Residue replacements in a minibinder against a TACK-group nascent polypeptide-associated complex protein

Target sequence: MMSRLGVNAKEMSEVKEAVLRTETKEIVIQNPTVTSLEIQGQLIFQIVADSIEEREIQKEEKIVSEAKPQEIPEEDILLVAQQANVSFEEAKKALEETNGDLAQAILMLTSRKG

Starting binder sequence: SNYVNIILVIIDPRGNVKVLIFRPPTAEEAIRELKSRIRRELRGYSPEVAETVAEMRRRALEEAIRRANQ

Backbone model:
């Protein structure tokens, strides 16, 4: 059985980076040890690494694509407080944690009541 | 760093992709989890494919253990 690894195995020692991209995540691998093999129509890649980076790709891009405004208008804070029935300070904190996203702040505050 | 990451990507002829990611605390735990995972996730594949994947993972774990002991 061990001799089968030598039949079609390819060592890809020149690979410097591997990226696995799915619908929800990117997995970035630096300096991987990569081996490929084809058997019975299956293509197999083995990637060994000391570290990997995972990044989530979320469908709610309004949270991710334009994040980092430090401006939280007082009217947004009041709106969240009103909609979630929480204090001004709780609404402000929720907006800070969600980078100014009203919908997420309201959702976060209402889920805490559960 | 003592953390070992092993990723196996299996692509069938139809283009379906299966990815197995192992991040165990130790290499010994990686070997144990790998055997269990292979049995479950490759149940629909031929024994030859499953044995090949198991051997690839075993060799990768032995190499990772060797690197971690440097």
């Amino acid at each position: 059985m061990m001799s089968r690894l030598g039949v079609n195995a390819k060592e890809m020692s020149e690979v410097k980076e591997a990226v696995l991209r799915t619908e929800t995540k990117e997995i970035v691998i630096q300096n991987p040890t990569v081996t490929s093999l084809e058997i019975q129509g299956q293509l197999i890649f083995q990637i060994v690494a000391d570290s990997i980076e995972e990044r989530e790709i979320q469908k709610e891009e309004k949270i991710v694509s334009e994040a980092k405004p430090q401006e939280i208008p007082e009217e947004d804070i009041l709106l969240v407080a009103q909609q979630a029935n929480v204090s001004f300070e709780e609404a402000k904190k929720a907006l800070e944690e969600t980078n100014g996203d009203l919908a997420q702040a309201i959702l976060m505050l209402t889920s805490r009541k559960g | 760093s003592n953390y070992v990451n092993i990723i196996l990507v299996i692509i069938d002829p139809r283009g379906n992709v299966k990815v197995l990611i192992f991040r165990p605390p130790t290499a010994e735990e990686a070997i144990r989890e790998l055997k269990s995972r292979i049995r479950r996730e490759l149940r629909g594949y031929s024994p030859e494919v499953a044995e090949t994947v198991a051997e690839m993972r075993r060799r990768a774990l032995e190499e990772a253990i060797r690197r971690a002991n440097q």

The site comprised strands of the target, including the stretch from Q42 to A49, together with adjoining loops and the helical residues M2 and L5. The binder was a 70-residue miniprotein of strands and helices that initially had no reliably predicted position on the target. All structures and binding outcomes were computed, and none was measured. Each round modified the best design so far, called the parent. Residues below are the binder's unless assigned to the target.

Round 1. With V9->F, D12->A and R67->Q, predicted binding strength was lower than for the parent. V9 and D12 lay in the first strand and R67 in the second helix. Neither design docked convincingly, so contacts could not explain the decline, and the parent was kept.

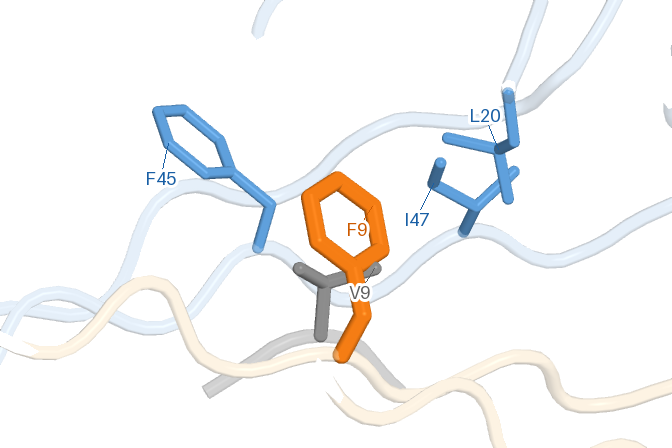
V9->F near target L20, F45 and I47, with the old side chain gray, the new one orange and target residues blue. Each close-up shows one of several predicted models, with close polar atoms joined by dashes; the discussion ignores those that don't recur across predictions.

Round 2. The variant carrying I7->W and R67->K probably bound worse, according to the model. It put a bulky ring on the first strand while keeping the positive charge on the second helix. Its placement remained uncertain, neither replacement could be singled out, and both were dropped.

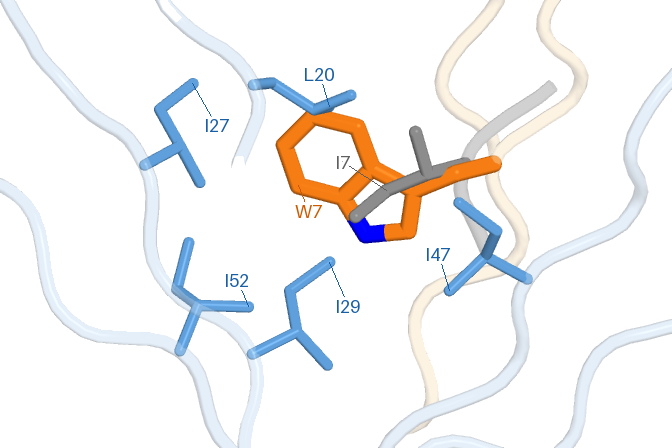
I7->W with target L20, I27, I29, I47 and I52.

Round 3. With I11->R, the complex was expected to be less stable. A hydrophobic residue of the first strand became long and charged, but without a dependable binding geometry the cause was unclear. The starting design remained the parent.

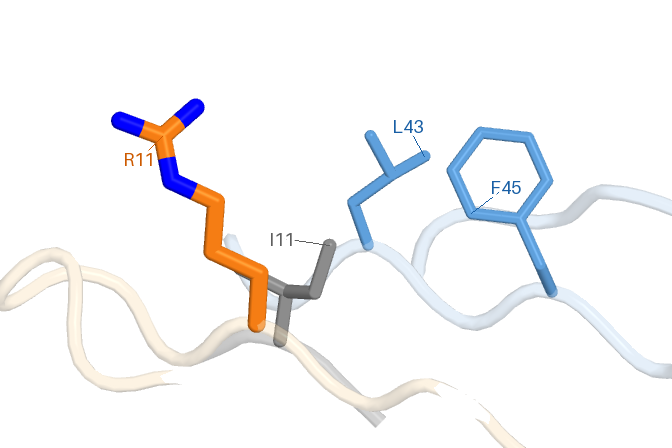
I11->R with target L43 and F45.

Round 4. Predicted binding after R57->G improved greatly. The binder now took up a defined position, with the backbone of G57, in the second helix, hydrogen-bonded to target Q46. Removing the long arginine side chain may have let the helix approach the target's strands. This variant became the parent.

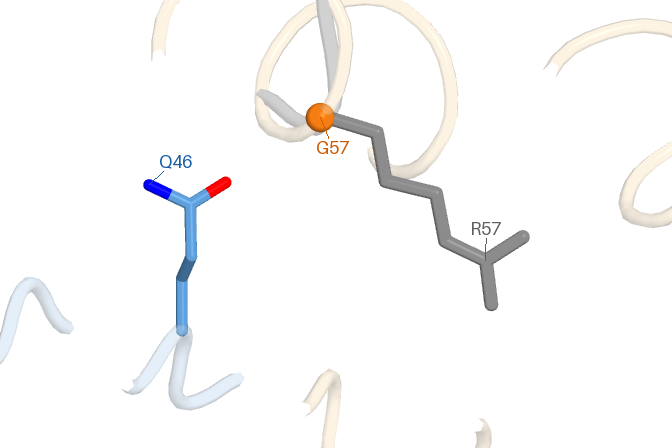
R57->G with target Q46.

Round 5. Computed affinity following R59->M was essentially unchanged. Both side chains packed from the second helix against target L5, suggesting that the contact relied on their hydrocarbon portions more than on charge. The replacement was not kept.

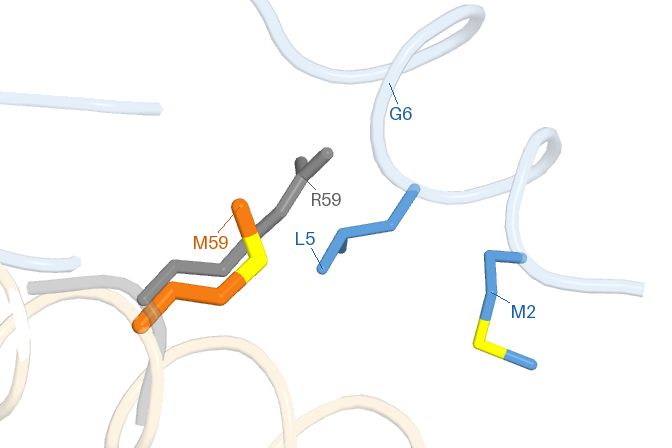
R59->M with target M2, L5 and G6.

Round 6. Binding strength for the I21->G variant seemed far lower than for the parent in the prediction. I21, in the second strand, had only grazed target I27, yet without it the binder no longer docked reliably. So slight a contact hardly explained the loss, and glycine may instead have loosened the binder's own sheet. I21 was retained.

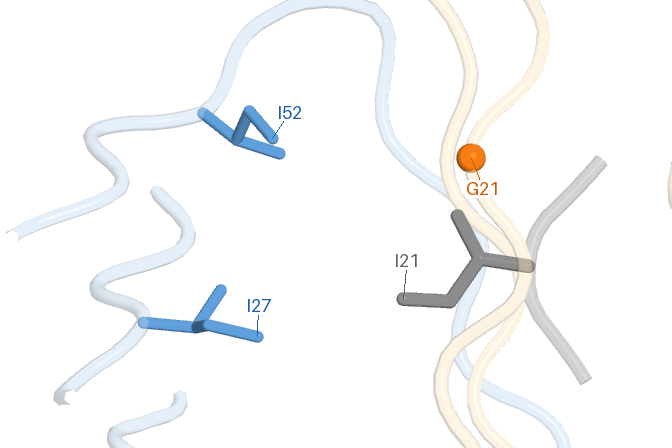
I21->G with target I27 and I52.

Round 7. The V53->M variant was predicted to bind much worse. V53, in the second helix, had rested on target I44. Methionine also reached target L37 and gained a backbone hydrogen bond to target Q46, but the binder shifted. New contacts formed, including a hydrogen bond from Y45 to target Q42, while N5 lost its bonds to the backbone of target A49 and D50, and S46 lost its bond to target Q40. The longer side chain apparently did not fit the original arrangement, and it was discarded.

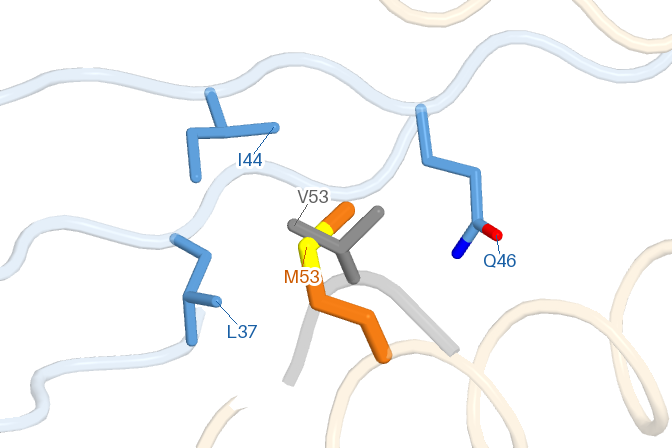
V53->M with target L37, I44 and Q46, the old binder laid onto the new pose.

Round 8. With L8->D and E48->V, the modelled complex was more stable. In the first strand, L8 had packed against target Q46, whereas D8 only brushed target F45 and Q46. In the second helix, V48 kept the glutamate's packing against target I39 and Q40, perhaps offering the isoleucine a better-matched, uncharged neighbor. The backbone hydrogen bond to target Q46 passed from G57 to M56, and V49 lost contact with target Q40. Neither replacement was tested alone, and both entered the new parent.

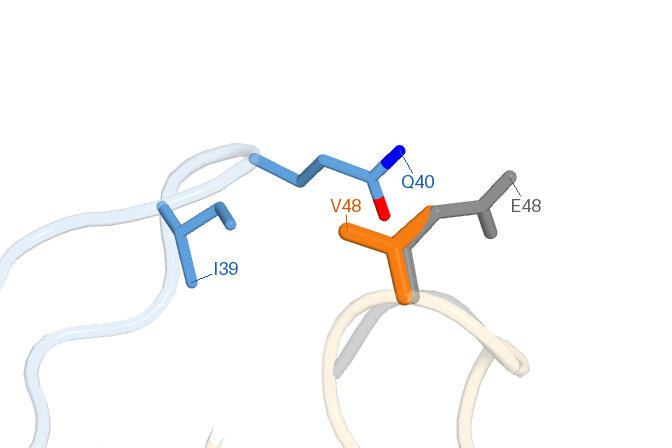
E48->V with target I39 and Q40.

Round 9. Predicted binding after V4->L and I7->L was sharply reduced. L4 packed against target V48, which V4 had only skimmed. Like I7, L7 packed against target L20, I29 and I52 and paired its backbone with target I47. These contacts did not account for the drop, although both replacements removed β-branched residues, which generally favor strands. The parent was kept.

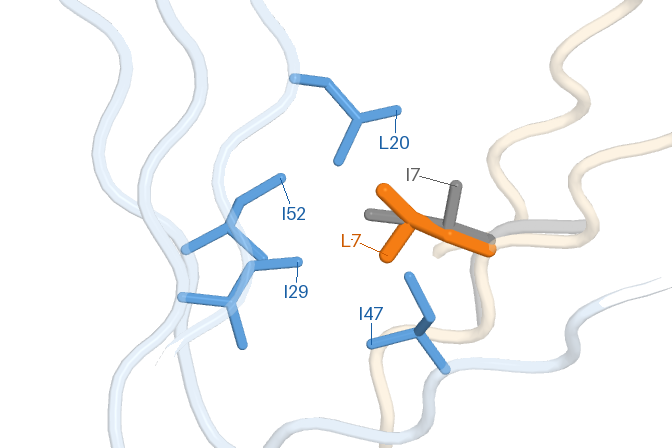
I7->L with target L20, I29, I47 and I52.

Round 10. Computed affinity following K35->M turned out lower. Neither residue at this position in the first helix touched the target consistently. Elsewhere, some packing was gained, while I7 lost contact with target L20 and E55 with target L5. The effect was presumably indirect, and K35 stayed.

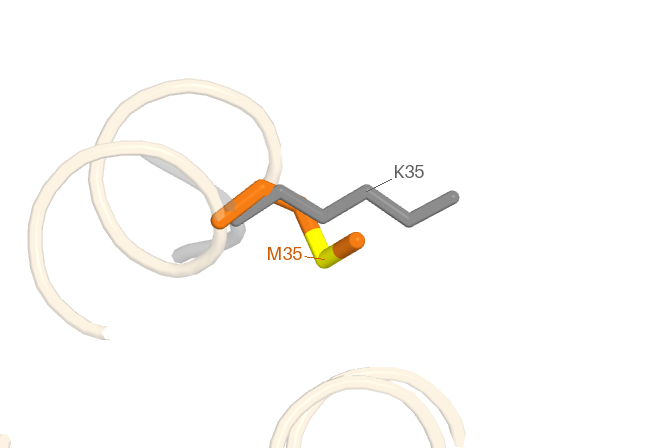
K35->M, with no target residue close enough to be drawn.

Round 11. Predicted binding strength for the I11->V variant was level with the parent's. Valine kept the backbone pairing with target L43 but lost the packing against target F45. A smaller β-branched hydrophobic residue thus seemed adequate here, although arginine had fared worse in round 3. The parent was unchanged.

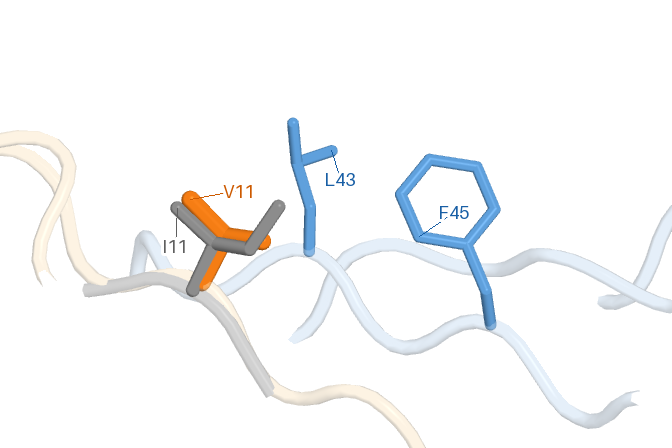
I11->V with target L43 and F45.

Round 12. The V53->P variant probably bound far worse, by the calculation. Valine had packed against target I44, whereas the proline variant had no reliable placement. Proline lacks the amide hydrogen needed within a helix and may have distorted this one. Together with round 7, this suggested that the position needed a compact side chain on an intact helix, and V53 was retained.

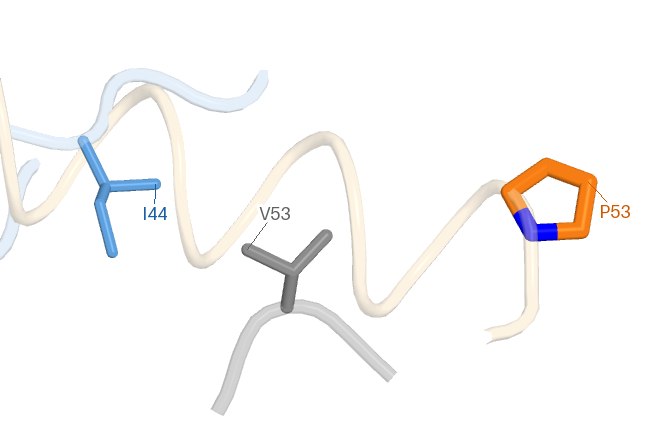
V53->P with target I44, the variant laid onto the earlier design's pose.

Round 13. With S46->D, the complex was expected to be much less stable. S46, in the loop before the second helix, had hydrogen-bonded to target Q40, while aspartate made no lasting contact. The small, neutral hydroxyl apparently suited this spot better than a carboxylate, so the serine stayed.

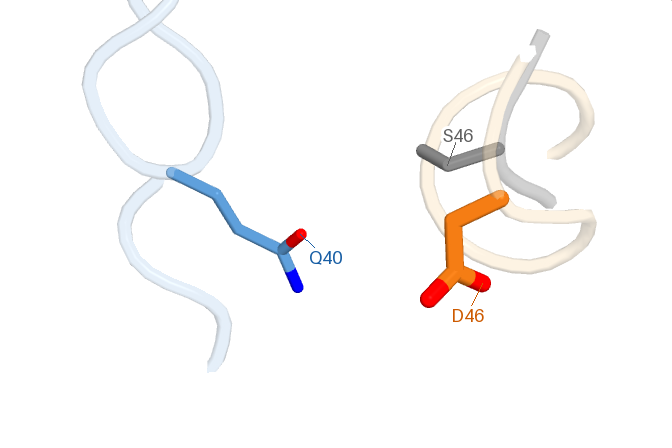
S46->D with target Q40.

Round 14. Predicted binding after R58->F was about the same. Neither arginine nor phenylalanine engaged the target steadily from this position in the second helix, so the ring seemed to add no useful packing. It was not adopted.

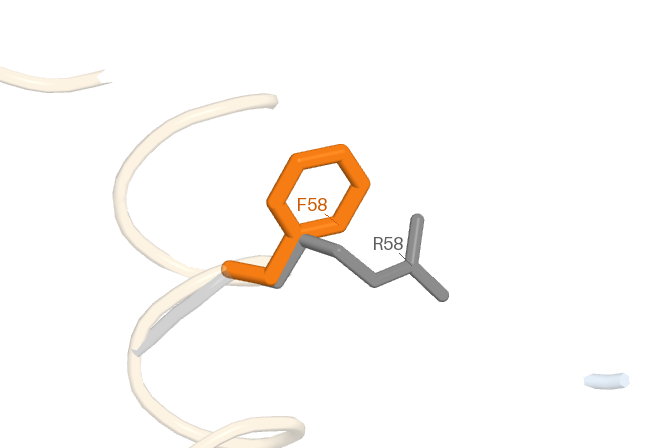
R58->F, the old binder laid onto the new pose, with no target residue close enough to be drawn.

Round 15. Computed affinity following R58->Y was likewise unchanged. Tyrosine also found no stable partner on the target, consistent with a tolerant position outside the interface. R58 was kept.

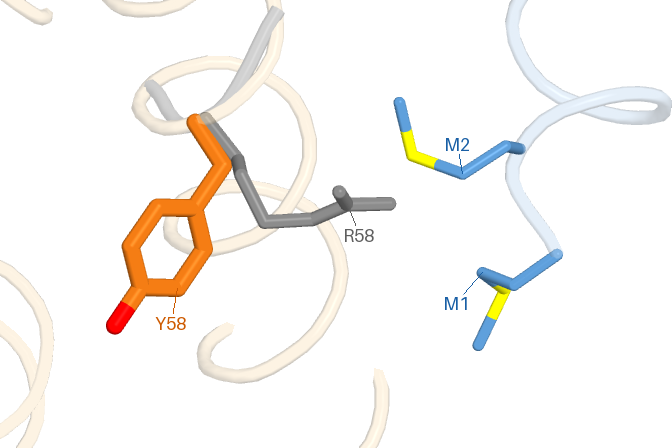
R58->Y with target M1 and M2.

Round 16. With P24->M, P47->E and M56->F, predicted binding strength was higher than for the parent. Positions 24, in the second strand, and 47, in the second helix, had no persistent target contact before or after. Further along that helix, M56 had packed against target T35, I44 and Q46. F56 instead lay against target A9 and L37, a plausible nonpolar seat for a ring, and kept the backbone hydrogen bond to target Q46. I11 gained a backbone hydrogen bond to target Q42 and I7 gained packing against target I47, while some contacts, including that of V48 with target I39, were lost. Removing the prolines could also have affected the fold, so no single replacement could be credited. All three were carried forward.

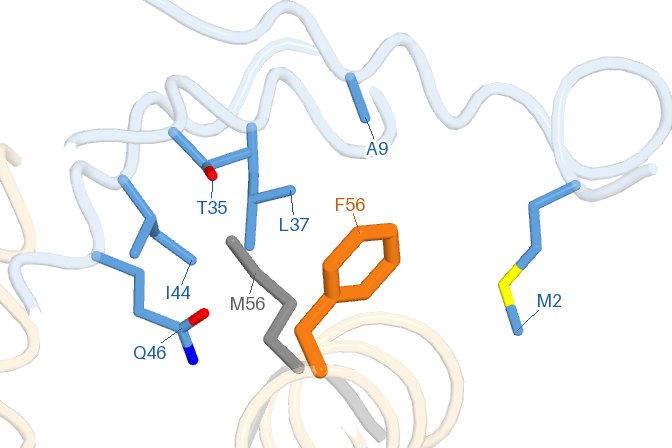
M56->F with target M2, A9, T35, L37, I44 and Q46.

Round 17. The variant with V48->I and G57->A was predicted to bind about equally well. I48 packed against target Q40 as valine had, A57 stayed at the fringe of target Q46, and F56 gained contact with target T35. These small enlargements on the second helix were tolerated together but not adopted.

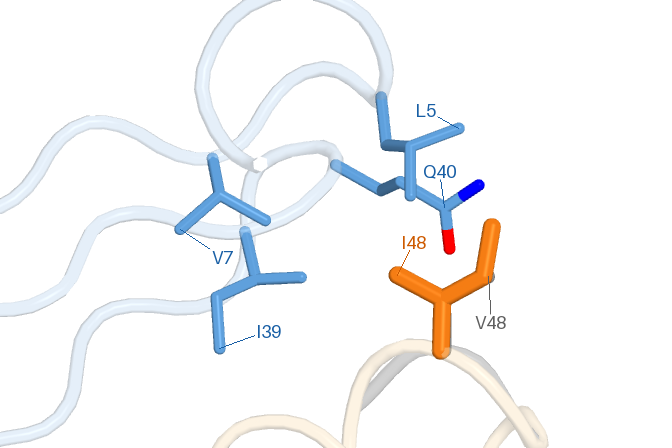
V48->I with target L5, V7, I39 and Q40.

Round 18. With F56->Y, the modelled complex was less stable. Tyrosine kept the packing against target A9 and L37 and reached target M2, but the backbone hydrogen bond to target Q46 was lost, as was that from I11 to target Q42. New contacts, including a hydrogen bond from D8 to target Q46, did not compensate. The hydroxyl may have been awkward in this largely nonpolar patch, and F56 was retained.

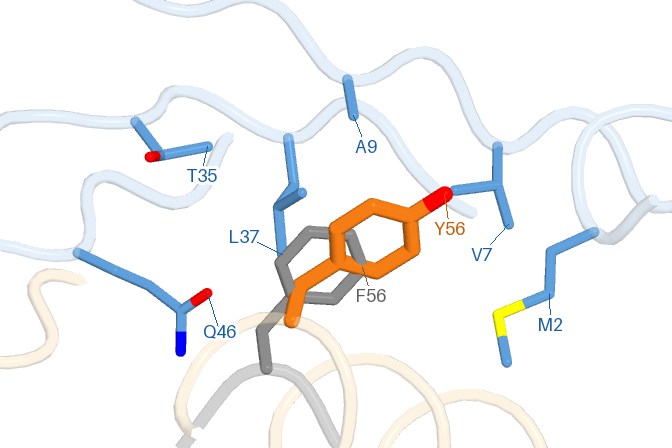
F56->Y with target M2, V7, A9, T35, L37 and Q46.

The best design overall came from round 16 and carried L8->D, P24->M, P47->E, E48->V, M56->F and R57->G. It had a confidently modelled interface and was predicted to bind far better than the starting design.

Final binder sequence: SNYVNIIDVIIDPRGNVKVLIFRMPTAEEAIRELKSRIRRELRGYSEVVAETVAEFGRRALEEAIRRANQ

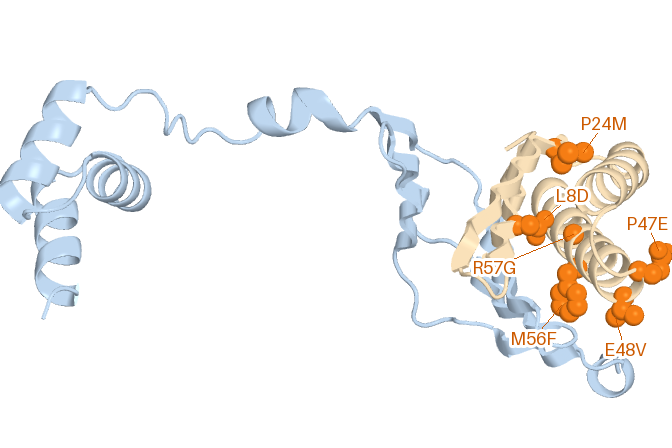
The whole final complex, with the target pale blue, the binder pale orange and side chains that differ from the start as orange spheres.

The predictions favored a binder that extended the target's sheet and laid a helix across it. The backbones of N5, I7, V9 and I11 paired with target A49, I47, F45 and L43, respectively, with β-branched hydrophobic side chains at 7, 9 and 11. In the loop, serine at 46 supplied a hydrogen bond to target Q40. Along the second helix, V49 and T52 covered target I39, compact V53 rested on target I44, and phenylalanine was preferred to tyrosine at 56, over target A9 and L37. A small residue at 57 was favored, valine or isoleucine was accommodated at 48, and aromatic rings at 58 added nothing.

The predictions argued against arginine at 11 or 57, glycine at 21, methionine at 35, methionine or proline at 53, aspartate at 46, and the pair of leucines at 4 and 7. Extra contacts did not appear to help when they came at the expense of existing hydrogen bonds to the target.